The target was a FUR family transcriptional regulator from Leucobacter.

Target sequence: MAEGYGVPARRIREAGLRVTAARVRVWEALHATPHSSVSELALCLGASGPQASLQTLHNAVNDLTRAGLLRRVELPGSAVARYETRVGDAHHHLQCTRCGHVVDVDCAHVTGACLDGDIAGLGVVSSVEVVFRGLCAECAEELA

Starting nanobody, numbered sequentially along the chain: EVQLVESGGGLVQAGGSLRLSCVASGISLRHRFLAWYRQPPGNERDWVATIKGSTTYYADSVKGRFTVSRDNAKNTLYLQMNSLEPEDTATYYCWDPSDEIWGQGTLVTVSS

A model of the two together, with the target as the first chain:
Amino acid sequence: MAEGYGVPARRIREAGLRVTAARVRVWEALHATPHSSVSELALCLGASGPQASLQTLHNAVNDLTRAGLLRRVELPGSAVARYETRVGDAHHHLQCTRCGHVVDVDCAHVTGACLDGDIAGLGVVSSVEVVFRGLCAECAEELA
Amino acid sequence: EVQLVESGGGLVQAGGSLRLSCVASGISLRHRFLAWYRQPPGNERDWVATIKGSTTYYADSVKGRFTVSRDNAKNTLYLQMNSLEPEDTATYYCWDPSDEIWGQGTLVTVSS
Repeated sequence: MAEGYGVPARRIREAGLRVTAARVRVWEALHATPHSSVSELALCLGASGPQASLQTLHNAVNDLTRAGLLRRVELPGSAVARYETRVGDAHHHLQCTRCGHVVDVDCAHVTGACLDGDIAGLGVVSSVEVVFRGLCAECAEELA
Repeated sequence: EVQLVESGGGLVQAGGSLRLSCVASGISLRHRFLAWYRQPPGNERDWVATIKGSTTYYADSVKGRFTVSRDNAKNTLYLQMNSLEPEDTATYYCWDPSDEIWGQGTLVTVSS
């Protein structure tokens, strides 16, 4: 990929990382298709450009996540981590129990005293994650 | 448990067509990245085609001849293979990267 790197390249550089084609391609693929695993990224990127090794892709997602450019999404019952470019907000996720589809749930739809991060002197909360488990809209319609 | 089972392979003459099926159990194939790979005799597995949602991708060697599709109601992934050539002879596998599961494969032999 020889095209200019634009916004992802600037974000990567500002995060203190060297800009590489692998890092740019991984960020762009996750931006277009959020909640992808590394195996899904390998399949998507291999279909449309030079093949990167799984190790290179793992390294890229790890580096980008550590730099705050990706959010790692770990879902109950799954050994396969997923990634997204939507960072810096308090959104949560729905995991479809039928097809595995992962849907963003905006913080405004998640309310309750337990979610305010006040744990009564037990410590300092840096993040709260909620995972809804159920059916995505499409699977719900199919079973209806 | 999640399983993928391919079928539809067989012997076909060059220029002919076959449709392969990959039936899933234990999960719905809806929304998943799914792929077909093939392994020619004595060689490594090669990527053939990918489907994600309604978007499809193909290896250069099969573009215009093969079509991947999905029937969510039957929980089945298909590979329609047209204008078959002897170099298409291989065992064909479906692949689910979400659970990292391969099917058992189905053999396609294209005779000249």

All structures and binding outcomes here were computed, and none has been checked by experiment.

The first step, P97E in the binder's CDR3, was predicted to come out far behind the starting design. The proline had packed against target S39, E40 and L43, whereas the mutant had no reliable modelled pose. Glutamate probably suited this spot poorly, bringing negative charge beside target E40 and removing a rigid, nonpolar ring. The start remained the current lead.

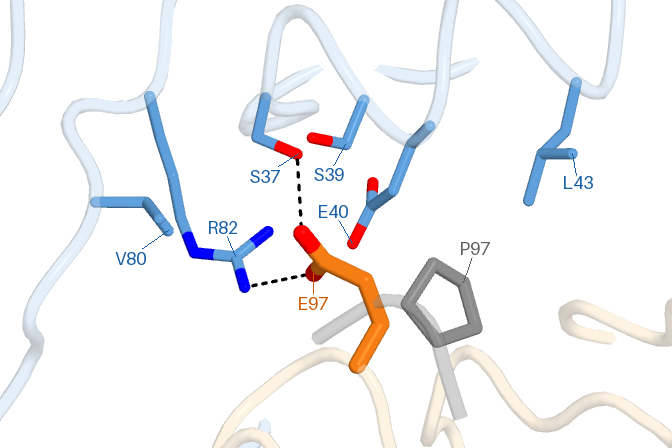
P97E near target S39, E40 and L43, with the old side chain in gray, the new one in orange and target residues in blue. Throughout, dashed lines are the polar contacts of just the one model drawn; a bond that most other predictions lack is treated as absent in the text.

E100Q, also in CDR3, yielded a looser predicted binder than the current lead. Binder E100 had hydrogen-bonded to target S39, but glutamine only grazed S39, A79 and V80. A new bond from binder S98 to target R82 apparently did not compensate. The charged carboxylate was likely a better acceptor for the serine hydroxyl, and it was kept.

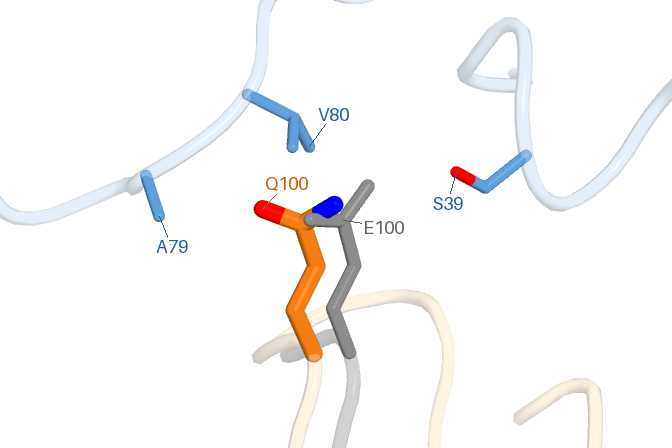
E100Q with target S39, A79 and V80.

Carrying R30E in CDR1, T50I in CDR2 and S98T in CDR3, the binder formed a much weaker predicted interaction than the current lead. Binder R30 had lain against target E138 and formed a salt bridge with E142, T50 had packed on target L43, and S98 had hydrogen-bonded to target E40. The mutant could not be placed with confidence and was dropped. Reversing a charge beside glutamates was a plausible cause, though this step could not separate the mutations.

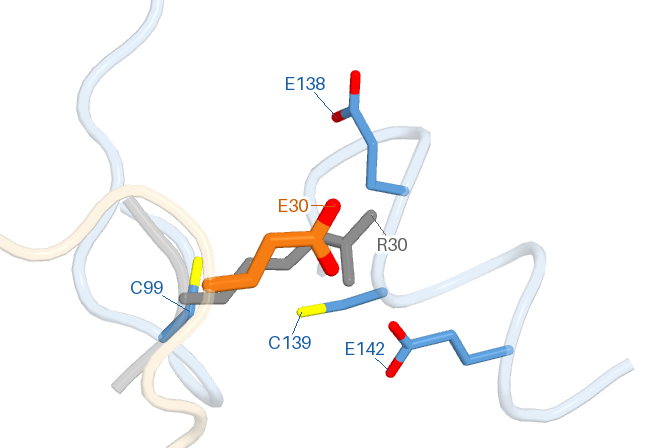
R30E with target E138, C139 and E142.

The next step combined S28V, H31Y and F33Y in CDR1 and was predicted to come out about level with the current lead. Binder V28 kept serine's packing on target R98 and C99 and its backbone hydrogen bond to R98, which needs no particular side chain. Y31 retained histidine's contacts with target C99, H101 and E138 and added a hydrogen bond to E138, while Y33 sat on target E40 and C44 as phenylalanine had. Binder R30 lost its packing on target E142. The interface was largely preserved, and the mutations were not carried forward.

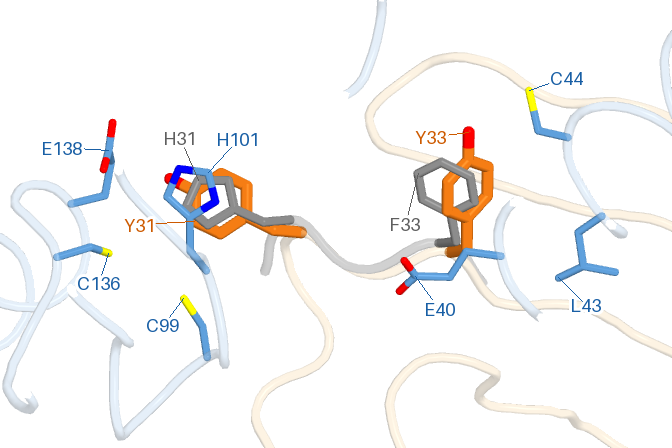
H31Y and F33Y with target E40, C44, C99, H101 and E138.

P97S yielded a looser predicted binder than the current lead. Serine hydrogen-bonded to target E40 but gave up proline's packing on S39 and L43. Binder F33 and W47 picked up contact with L43 as A35 lost it, and the bonds from binder S98 to target E40 and binder E100 to target S39 disappeared. With both substitutions at 97 faring worse, proline seemed to hold the loop in a useful shape, and it stayed.

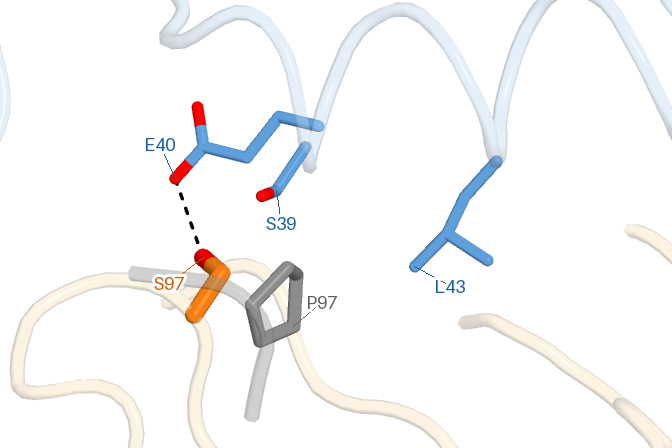
P97S with target S39, E40 and L43.

With I27L, S28Y and F33Y in CDR1, the binder formed a stronger predicted interaction than the current lead. Binder I27 had only brushed target R98, and leucine made no steady contact. Y28 still packed on target R98 and C99, now showing a hydrogen bond to E142 in place of the backbone bond to R98. Y33 kept the packing on target E40 and C44. The longer reach of Y28 may have helped, but no single mutation could be credited. This variant became the current lead.

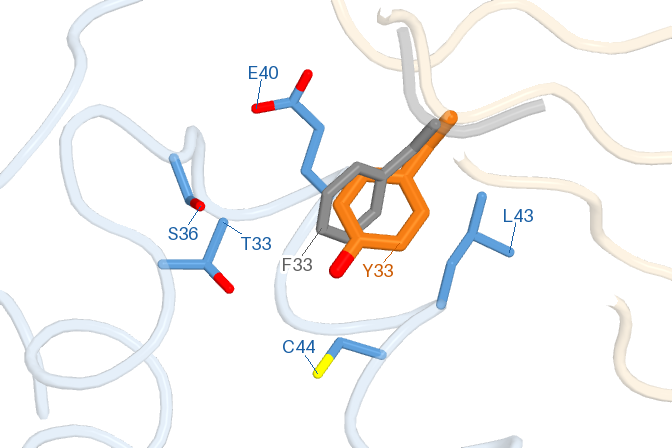
F33Y with target E40, L43 and C44.

T50N and Y57F in CDR2, together with S98D, were predicted to fall far behind the current lead. Binder T50 had been in light contact with target L43, Y57 had packed on A47, and S98 had hydrogen-bonded to E40. No dependable pose emerged, and the set was discarded. Aspartate could have been repelled by target E40, although the other mutations may also have contributed.

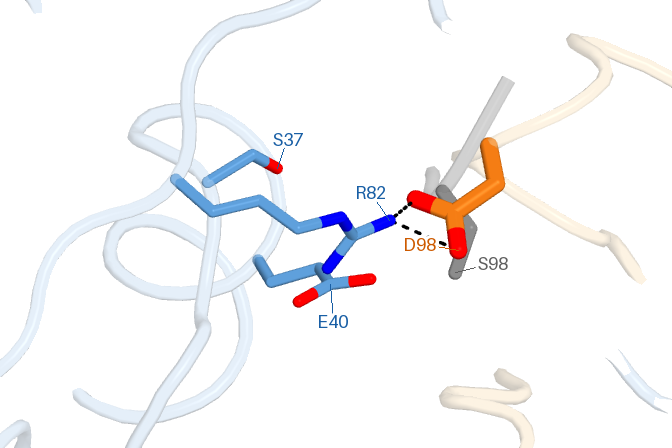
S98D with target S37, E40 and R82.

R32T in CDR1 yielded a tighter predicted binder and became the current lead. Binder R32, which had bonded to the backbone of target C99 in the starting design, by now scarcely reached it. Threonine only skimmed target E40, and packing was lost between binder W47 and target A47 and between binder W95 and target L43. These contacts did not explain the gain.

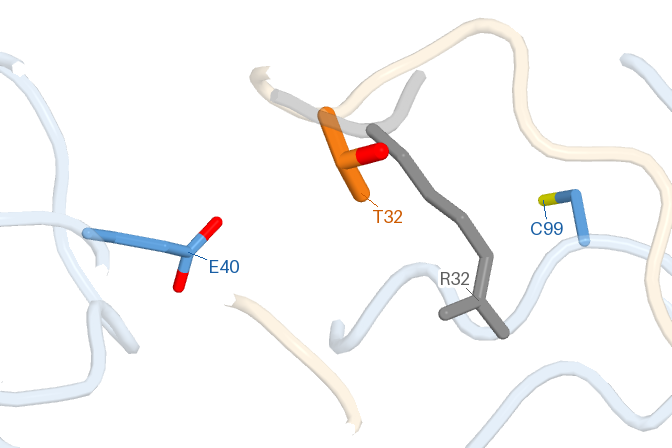
R32T with target E40 and C99.

Carrying H31M, the binder formed a far weaker modelled interaction than the current lead. Histidine had packed on target C99 and H101 and hydrogen-bonded to E138. Methionine kept only the C99 contact, and binder Y33 came away from target L43. The site seemed to prefer a ring able to donate a hydrogen bond, consistent with tyrosine being tolerated in the earlier combination. H31 was retained.

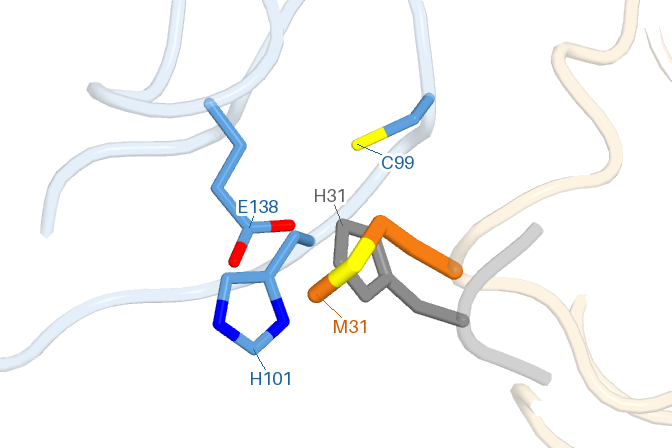
H31M with target C99, H101 and E138.

A step combining Y33W, Y57V and the CDR3 mutation W95H was predicted to land well behind the current lead. Binder W33 added target E40 to tyrosine's contacts with L43 and C44, and V57 still packed on target A47. H95 lost tryptophan's faint contact with target S39 and L43. Binder D99 gained a hydrogen bond to target S78, while binder E100 stopped packing on S39. The altered side-chain sizes may have shifted CDR3, but the cause was not isolated, and none of the mutations was kept.

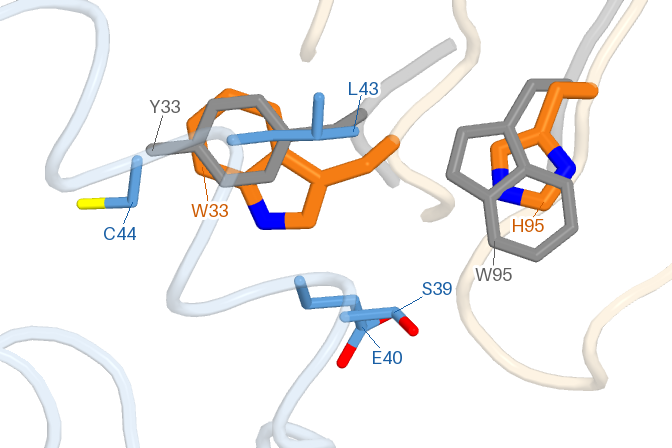
Y33W and W95H with target S39, E40, L43 and C44.

Y28V yielded a predicted binder roughly equivalent to the current lead. Both residues packed on target R98 and C99 and made the backbone hydrogen bond to R98, which had reappeared in the lead's model. Binder L27 also gained packing on target R98. Position 28 therefore seemed to rely more on its backbone than on an aromatic ring. Tyrosine stayed in place.

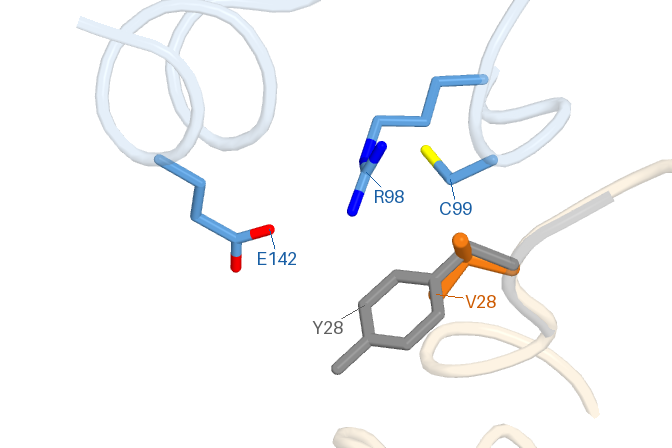
Y28V with target R98, C99 and E142.

With L27Y, Y33V and S98R, the predicted interaction was much weaker than that of the current lead. Binder L27 had come to pack on target C99 and G100, whereas tyrosine just brushed target R98. V33 still met target L43 and C44, with a smaller side chain. Arginine at binder position 98 traded serine's bond to target E40 for bonds to the backbone of C99 and G100, and lay close to the like-charged target R82. Despite some new contacts elsewhere, binder R30 lost a salt bridge to target E138 and binder E100 lost its packing on S39. The combination was dropped without showing which mutation was responsible.

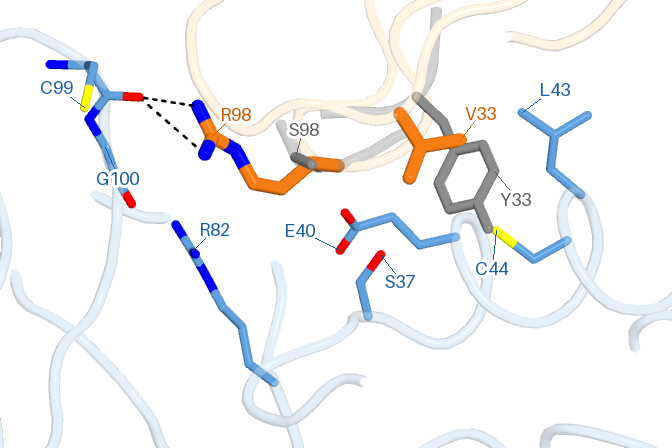
S98R and Y33V with target E40, L43, C44, R82, C99 and G100.

T50I alone was predicted to come out far behind the current lead. Isoleucine packed on target L43, which threonine had hardly reached, and binder W47 and W95 regained their contacts with target A47 and L43. However, binder P97 lost a backbone hydrogen bond to target S37, and binder E100 lost its packing on S39. The added bulk may have tilted the binder at the expense of CDR3, so T50 was kept.

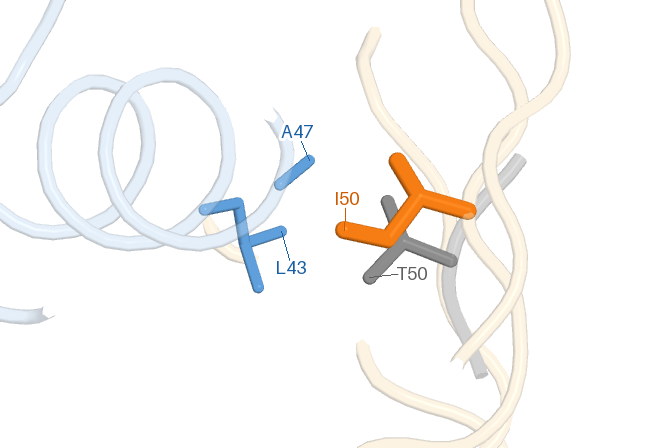
T50I with target L43 and A47.

Y28R, R30A and S98H together yielded a far looser predicted binder than the current lead, and were not adopted. Binder Y28 had lain against target R98 and C99, R30 had formed salt bridges with E138 and E142, and S98 had bonded to E40. The mutant's placement was too uncertain to read contacts from. Losing the salt bridges and putting arginine beside target R98 were both plausible, unseparated causes.

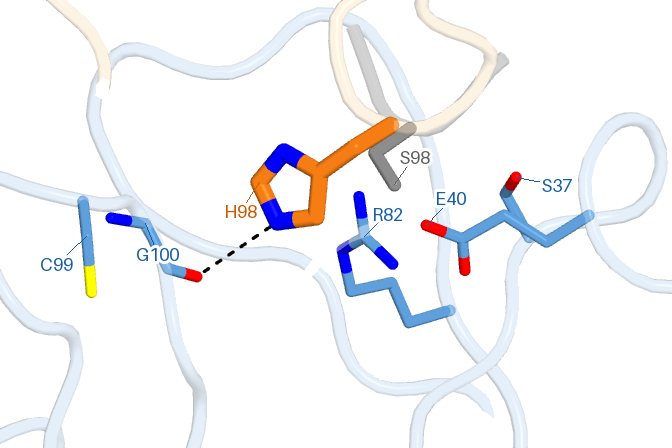
S98H with target E40, R82, C99 and G100.

Carrying S98R alone, the binder formed a stronger predicted interaction and became the current lead. Serine had packed on and hydrogen-bonded to target E40. Arginine lost that bond but packed on target E40, R82 and G100 and hydrogen-bonded to the backbone of C99. Its reach, and its positive charge near E40, apparently outweighed the proximity of R82 and the loss of binder A35's packing on target L43. The earlier setback with S98R thus probably came from L27Y, Y33V or their interplay with it.

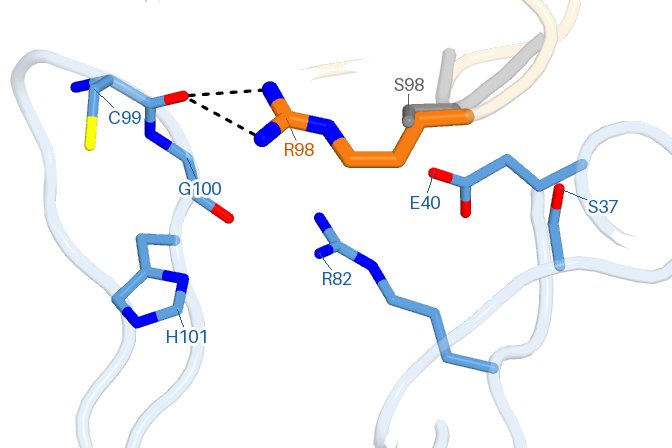
S98R with target E40, R82, C99 and G100.

The best design carried I27L, S28Y, R32T, F33Y and S98R. It had a confidently modelled interface and was predicted to bind far better than the start.

Final sequence: EVQLVESGGGLVQAGGSLRLSCVASGLYLRHTYLAWYRQPPGNERDWVATIKGSTTYYADSVKGRFTVSRDNAKNTLYLQMNSLEPEDTATYYCWDPRDEIWGQGTLVTVSS

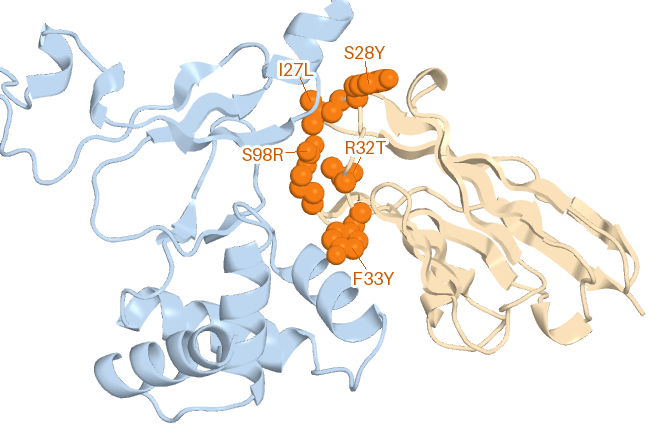
The final complex, with the target in pale blue, the binder in pale orange and side chains that differ from the start as orange spheres.

Overall, the predictions favored an interface carried by CDR1 and CDR3. In CDR1 they favored a backbone bond from binder position 28 to target R98, with tyrosine or valine, and a hydrogen-bonding ring at 31 facing target E138. Threonine did better than arginine at 32. Arginine at 30 against target E138 and E142, and tyrosine at 33 over E40, L43 and C44, also looked worth keeping, though both were changed only in combinations. In CDR3 the models favored proline at 97 against target S39, E40 and L43, arginine at 98 reaching the backbone of C99, and glutamate at 100 bonding to S39.

The predictions argued against glutamate or serine at binder position 97, methionine at 31, glutamine at 100 and isoleucine at 50. More tentatively, they disfavored acidic side chains facing the target's glutamates, and extra packing on target L43 that came at the cost of the CDR3 contacts.